Editing a nanobody against a deltaproteobacterial cytoplasmic protein

The target, a cytoplasmic protein from unclassified Deltaproteobacteria or possibly one domain of it: MMDEQPDNLEFKIDRSNLYSEESFSDLKTGTIKRLTPVKADGSMDKSRKTIFVGHTSILTPNGPLPIQNNIPAKDLQQAIKKFPEVMQLAMDQLIEEVKRYQEQEQGRIQKADSGLIIPGR

The starting nanobody (VHH, 122 residues): QVQLQESGGGSVQAGGSLKLSCAASGRTEIPIYMGWFRQAPGQDREFVATIEVLGDADYADSVKGRFTISRDNAKNTGYLQMNSLKPEDTAVYYCAAEARWGFFDFRLETYWGQGTQVTVSS

The two are predicted to dock like this:
Amino acid sequence: MMDEQPDNLEFKIDRSNLYSEESFSDLKTGTIKRLTPVKADGSMDKSRKTIFVGHTSILTPNGPLPIQNNIPAKDLQQAIKKFPEVMQLAMDQLIEEVKRYQEQEQGRIQKADSGLIIPGR
Amino acid sequence: QVQLQESGGGSVQAGGSLKLSCAASGRTEIPIYMGWFRQAPGQDREFVATIEVLGDADYADSVKGRFTISRDNAKNTGYLQMNSLKPEDTAVYYCAAEARWGFFDFRLETYWGQGTQVTVSS
Repeated sequence: MMDEQPDNLEFKIDRSNLYSEESFSDLKTGTIKRLTPVKADGSMDKSRKTIFVGHTSILTPNGPLPIQNNIPAKDLQQAIKKFPEVMQLAMDQLIEEVKRYQEQEQGRIQKADSGLIIPGR
Repeated sequence: QVQLQESGGGSVQAGGSLKLSCAASGRTEIPIYMGWFRQAPGQDREFVATIEVLGDADYADSVKGRFTISRDNAKNTGYLQMNSLKPEDTAVYYCAAEARWGFFDFRLETYWGQGTQVTVSS
């Protein structure tokens, strides 16, 4: 299609960073994904370590808010045990980031209201 | 896109104590792991201690009982309390962190600090 890629948008799968993914869900609280590293042909890549990721959602006035984080675990039992604290940590971080963004936007709005608007444009 | 800055190195006599700090910045995820490694002149870099985001720690046998790793996730900072220091603990100490690059990227990248010198004189 093109010899050059669009800025910061490319749909190439990284063959050196491929994982096989398994999902484990209680169909209520959340999902734990076990990411097993694989080579480009799908065989196990023993040079990289297995990753666990927790997923959940909470319902907010603005709709569902996805919460996710890496779980430092060597097996599924450890991941299940650590899931509550890891997800709470991720939620606290997300709330702080949202607060920081809202404070920045409030400052920008008040600065614009101070008369920086040029009439007639 | 985590930057690590060590501090707290210096010189101390054998039997003394030092506390190293490692501040993580770059404003993204709290590192899933933080750790300390050390390198004496002419030797390979050696594992010292690691701590995961929930506080579980692991230590090299040579420092067990003398060193304590900790972290403060609110300050995004790791610490290494080094007690009962010996001349063989003399090395450049490097902070390391494994962290996600972004909210949607679950790959863990390893970041290294510039190192801080610890010198233990007899």

The site spanned target strands bearing Val53 and Gln68 to Asn70, loops bearing Asn17, Lys49 and Pro72, and a helical face from Lys82 to Gln93. The binder's CDR1 and CDR2 met around target Pro72 and reached the helix, while CDR3 lay along the strands. Salt bridges formed with target Asp14, Lys49 and Lys82.

Numbering is sequential along each chain and follows no antibody scheme. No binding was measured; all structures and outcomes here were computed predictions.

Mutant 1 had methionine in place of Phe103 and tyrosine in place of Leu108, both in CDR3. Its predicted grip on the target loosened relative to the starting sequence, which remained the working design. The old residues had only grazed target Gln68 and Asn70, respectively. Met103 made a backbone hydrogen bond to Gln68, and Tyr108 lay against target Lys49 and Asn70. However, binder Arg100 came off Asn70 and binder Arg107 lost its salt bridge to target Asp14, losses that may have outweighed the gains.

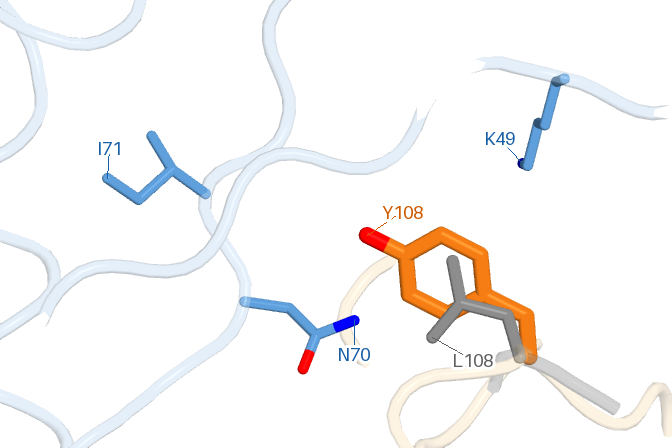
Tyrosine (orange) in place of binder Leu108 (gray), with target Lys49, Asn70 and Ile71 in blue. Each close-up shows one of several predicted models, with close polar atoms joined by dashes; the discussion ignores those that don't recur across predictions.

Mutant 2 had isoleucine in place of Glu29 in CDR1 and phenylalanine in place of Leu108. Predicted binding after these edits was reduced. Position 29 stayed at the fringe of target Gln93, while Phe108 settled against target Ile51 and Asn70. Despite other new contacts, binder Phe106 lost its backbone hydrogen bond to Asn70, and the Arg107 salt bridge broke again. A ring at 108 may have displaced its CDR3 neighbours, though that edit was not tested alone.

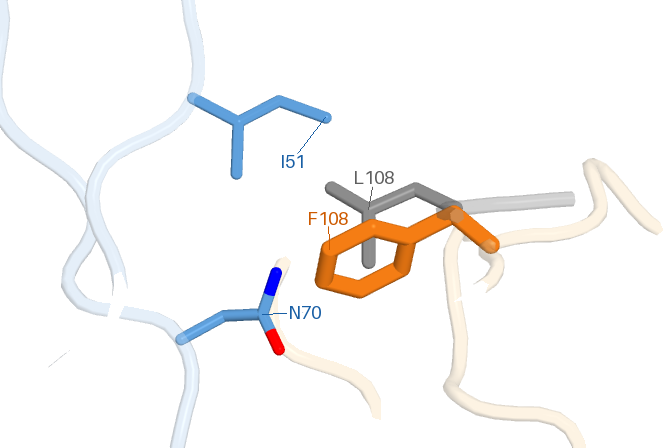
Phenylalanine in place of binder Leu108, with target Ile51 and Asn70.

Mutant 3 had valine in place of Phe103 and leucine in place of Phe106. Once these edits were made, the modelled interaction was about as strong as in the working design, and neither was kept. Val103 remained peripheral. Phe106 had rested on target Val53, His55 and Gln68; leucine traded His55 for Asn69 and retained the backbone hydrogen bond to Asn70. The aromatic ring at 106 thus appeared dispensable.

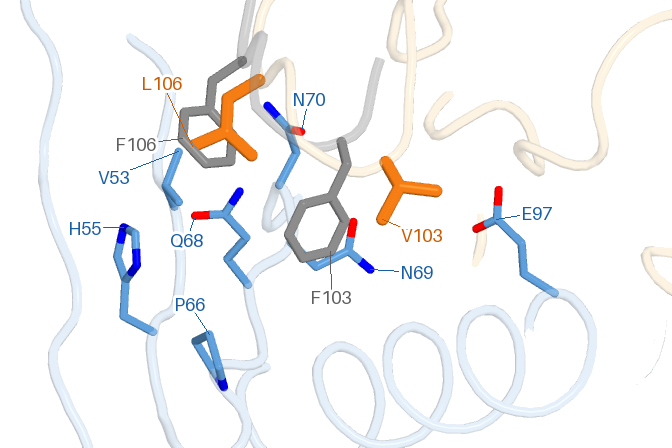
Leucine in place of binder Phe106 and valine in place of Phe103, with target Val53, His55, Gln68, Asn69 and Asn70.

Mutant 4, with glutamate in place of Asp58 in CDR2, produced predicted binding equivalent to the working design's and was set aside. Aspartate had no stable partner, whereas the longer glutamate reached target Lys74 and formed a salt bridge. The cost of taking both charges partly out of water may have offset their attraction.

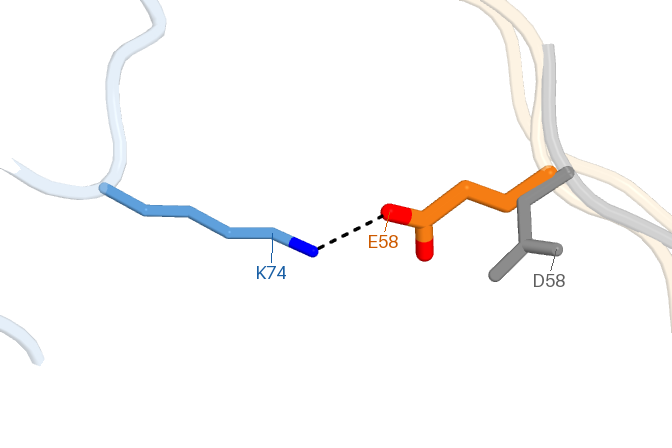
Glutamate in place of binder Asp58, with target Lys74.

Mutant 5 had tyrosine in place of Arg100 and threonine in place of Phe103, both in CDR3. Its predicted grip loosened greatly. Arg100 had leaned on target Asn70, and Phe103 had brushed target Gln68. The mutant could not be placed reliably on the target, so there were no new contacts to explain the loss or single out either edit.

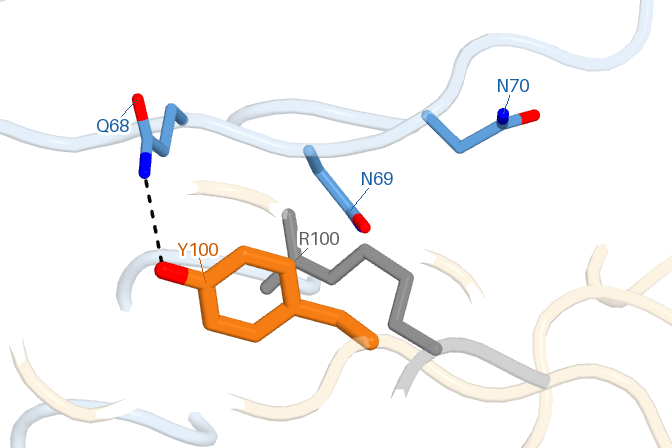
Tyrosine in place of binder Arg100, with target Gln68, Asn69 and Asn70.

Mutant 6 had threonine in place of Ile32 in CDR1. Computed binding after the edit was essentially unchanged, and isoleucine stayed. It had touched both Asn70 and Pro72 of the target, while the smaller, more polar threonine reached only Pro72. The Asn70 contact apparently mattered little in this setting.

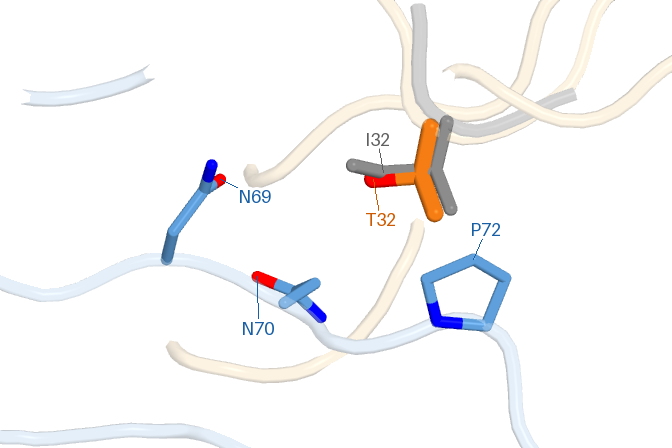
Threonine in place of binder Ile32, with target Asn69, Asn70 and Pro72.

Mutant 7 had aspartate in place of Glu29 and tryptophan in place of Leu108. With both edits made, the predicted interaction was undermined. The original residues had only skimmed target Gln93 and Asn70, and the mutant's binding arrangement was too uncertain to interpret. The result was consistent with aromatic residues fitting poorly at 108, although a second edit again clouded the cause.

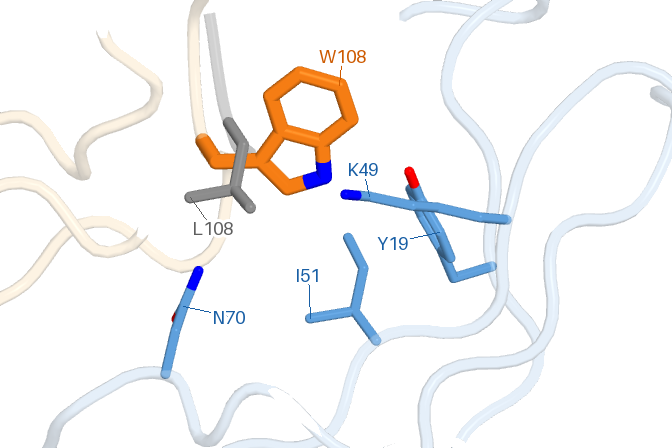
Tryptophan in place of binder Leu108, with target Tyr19, Lys49, Ile51 and Asn70.

Mutant 8, with aspartate in place of Glu52 in CDR2, produced tighter predicted binding and became the working design. Both acids sat against target Pro72 and paired with target Lys82, so the local contacts did not explain the gain. Elsewhere, binder Phe106 added packing against target Asn70. With one methylene fewer, aspartate may have held the same salt bridge while giving up less flexibility.

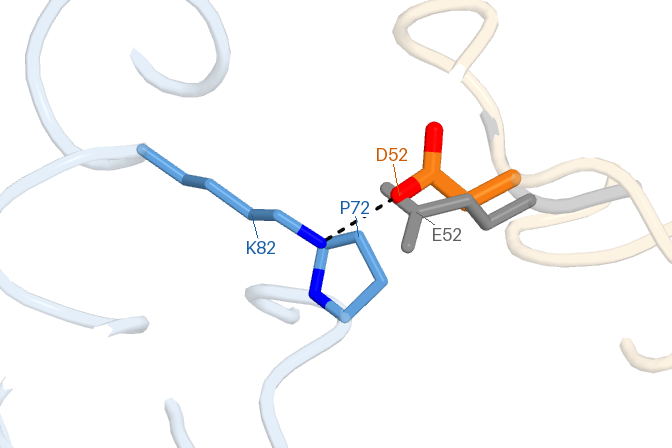
Aspartate in place of binder Glu52, with target Pro72 and Lys82.

Mutant 9 had tyrosine in place of Arg107 in CDR3. Its modelled grip loosened relative to the new working design. Arginine had paired with target Asp14 and lain against Asn17 and Tyr19; the uncharged tyrosine made only glancing contact with target Asn17, Tyr19 and Ile51. Binder Phe106 also exchanged its packing against target Asn70 for Leu35. Losing both charge pairing and close contact at 107 probably contributed.

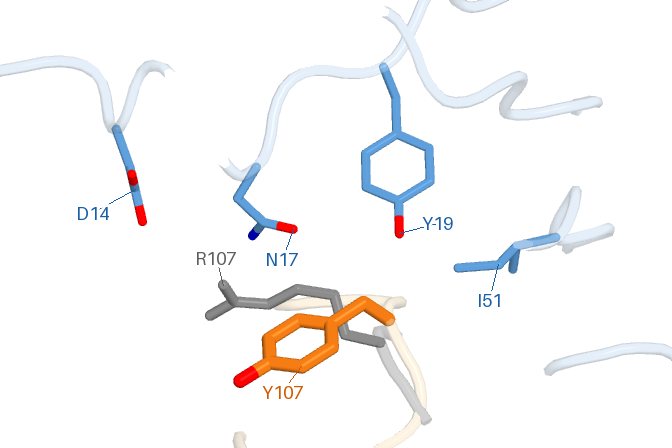
Tyrosine in place of binder Arg107, with target Asp14, Asn17, Tyr19 and Ile51.

Mutant 10 had methionine in place of Tyr33 in CDR1 and tryptophan in place of the binder's Val53 in CDR2. Predicted binding after the pair of edits was reduced. Valine had touched target Leu89, and tryptophan extended this to Asn69 and Pro72. But Met33 scarcely reached Pro72, where tyrosine had rested, and binder Ile30 left target Gln93. Either the lost ring at 33 or the added bulk at 53 could have unsettled CDR1.

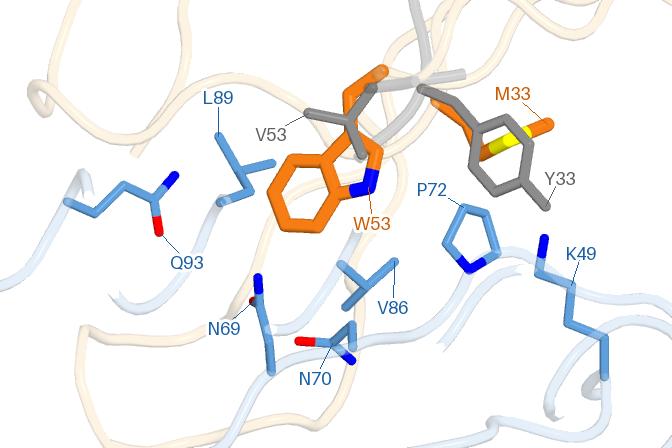
Tryptophan in place of binder Val53 and methionine in place of Tyr33, with target Asn69, Pro72, Leu89 and Gln93.

Mutant 11 had tyrosine in place of Asp52. Once this edit was made, the predicted interaction was severely undermined. No dependable model of the complex emerged. Aspartate had sat by target Pro72 and paired with Lys82, so a large neutral ring plausibly crowded the spot as well as removing the salt bridge.

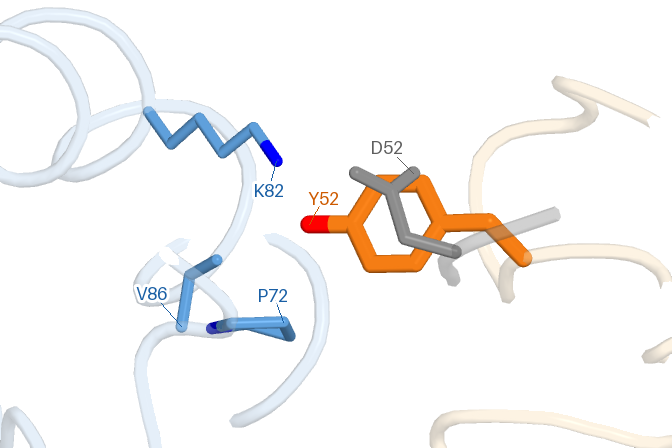
Tyrosine in place of binder Asp52, with target Pro72, Lys82 and Val86.

Mutant 12, with arginine in place of Leu54 in CDR2 and leucine in place of Arg107, produced far looser predicted binding than the working design. Its position on the target was unresolved, leaving only the old contacts as a guide. Leu54 had covered Lys82, Glu85 and Val86 on the target helix, where arginine might be repelled by the lysine. Leucine at 107 could not pair with target Asp14. Either edit, or both, could have been responsible.

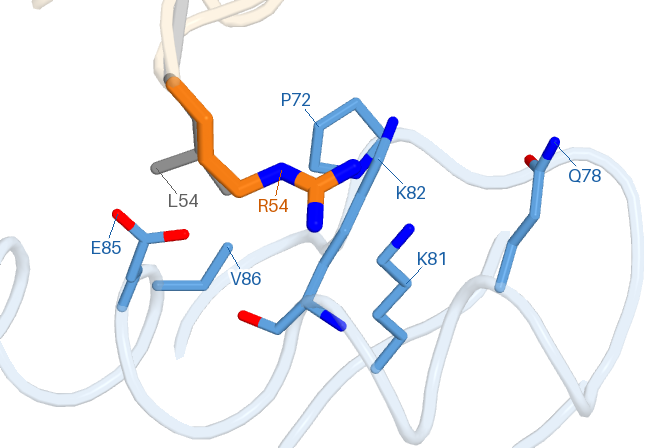
Arginine in place of binder Leu54, overlaid on the earlier design's pose, with target Pro72, Gln78, Lys81, Lys82, Glu85 and Val86.

Mutant 13 had tyrosine in place of Phe104 and proline in place of Phe106, both in CDR3. Its predicted grip tightened, and both edits entered the working design. Phe104 had made no lasting contact. Tyr104 lay against target Pro66 and Gln68, with a hydrogen bond to the Pro66 backbone and a backbone hydrogen bond to Gln68. Pro106 gave up packing against target Gln68 and Asn70 but kept target Val53 and the backbone bond to Asn70.

Nearby, binder Arg100 gained a hydrogen bond to target Gln93 and binder Phe103 met target Ala90, while binder Arg107 slipped off target Asn17. Proline may have stiffened the loop while tyrosine fastened it to the strand, but their contributions were not separated.

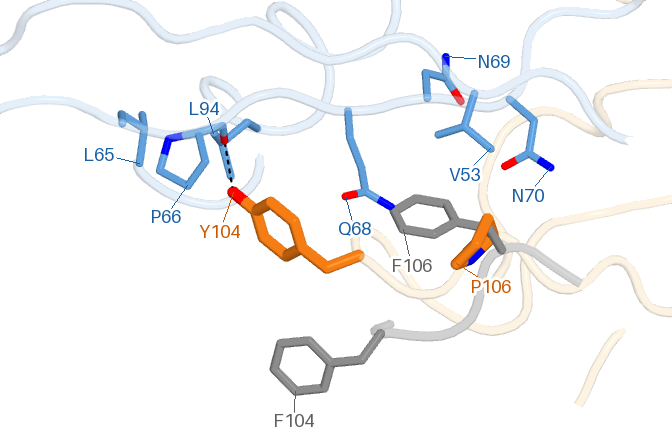
Proline in place of binder Phe106 and tyrosine in place of Phe104, with target Val53, Pro66, Gln68 and Asn70.

Mutant 14 had leucine in place of Ile32 and glutamate in place of Asp58. Predicted binding after these edits improved, and both were carried forward. Leucine met target Asn70 and Pro72 as isoleucine had, and Glu58 turned a faint contact with target Lys74 into a salt bridge. Binder Arg100 stopped packing against Asn70. Since glutamate alone had made no clear difference in mutant 4, the gain could have come from leucine's shape, the combination, or the edits adopted in between.

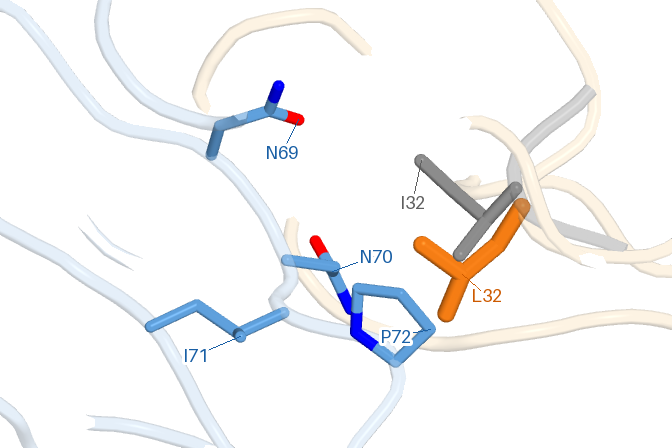
Leucine in place of binder Ile32, with target Asn69, Asn70, Ile71 and Pro72.

Mutant 15 had tyrosine in place of Leu32. Once the edit was made, the modelled interaction was greatly weakened, and leucine stayed. Tyrosine kept target Asn70 but left Pro72, instead touching and hydrogen bonding to Asn69. Binder Arg100 returned to Asn70 and lost its hydrogen bonds to target Asn69, Gln93 and the Gln68 backbone. The ring seemed to have pushed the arginine out of its polar network.

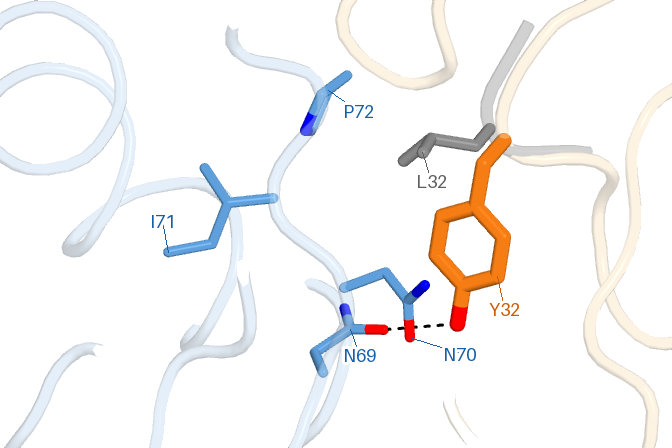
Tyrosine in place of binder Leu32, with target Asn69, Asn70, Ile71 and Pro72.

The best design overall was mutant 14, which differed from the start by Leu32, Asp52, Glu58, Tyr104 and Pro106. Its predicted binding was far better than the starting nanobody's, and its interface was modelled with confidence.

The final sequence: QVQLQESGGGSVQAGGSLKLSCAASGRTEIPLYMGWFRQAPGQDREFVATIDVLGDAEYADSVKGRFTISRDNAKNTGYLQMNSLKPEDTAVYYCAAEARWGFYDPRLETYWGQGTQVTVSS

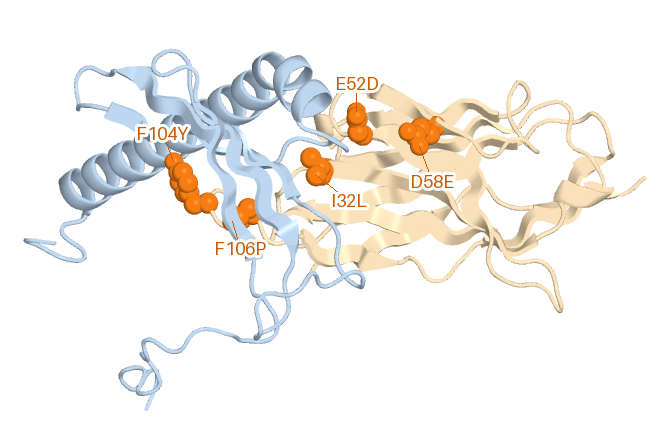
The whole final complex, with the target pale blue, the binder pale orange and the side chains changed from the start as orange spheres.

For this target, the predictions favored a binder that surrounded target Pro72 with a medium aliphatic residue at 32, tyrosine at 33, a short acid at 52 and valine at 53, with leucine at 54 against the helix. Acids matched the target's lysines: binder Asp52 and Asp56 at Lys82, Glu98 at Lys49, and Glu58 at Lys74, though that last bridge brought no gain alone. Along the strands, they favored binder Tyr104 and Pro106 together, with backbone hydrogen bonds to target Gln68 and Asn70 and room for binder Arg100 to make its own hydrogen bonds. Binder Phe103 on the helix, Arg107 by target Asn17 and Leu108 on target Ile51 completed the interface.

The predictions argued most directly against tyrosine at binder positions 32, 52 and 107. With less certainty, because the edits came in pairs, they also disfavored aromatic residues at 53, 100 and 108, and arginine at 54. In these models, extra bulk was a poor trade when its new contacts came at the expense of a neighbour's hydrogen bonds or salt bridge.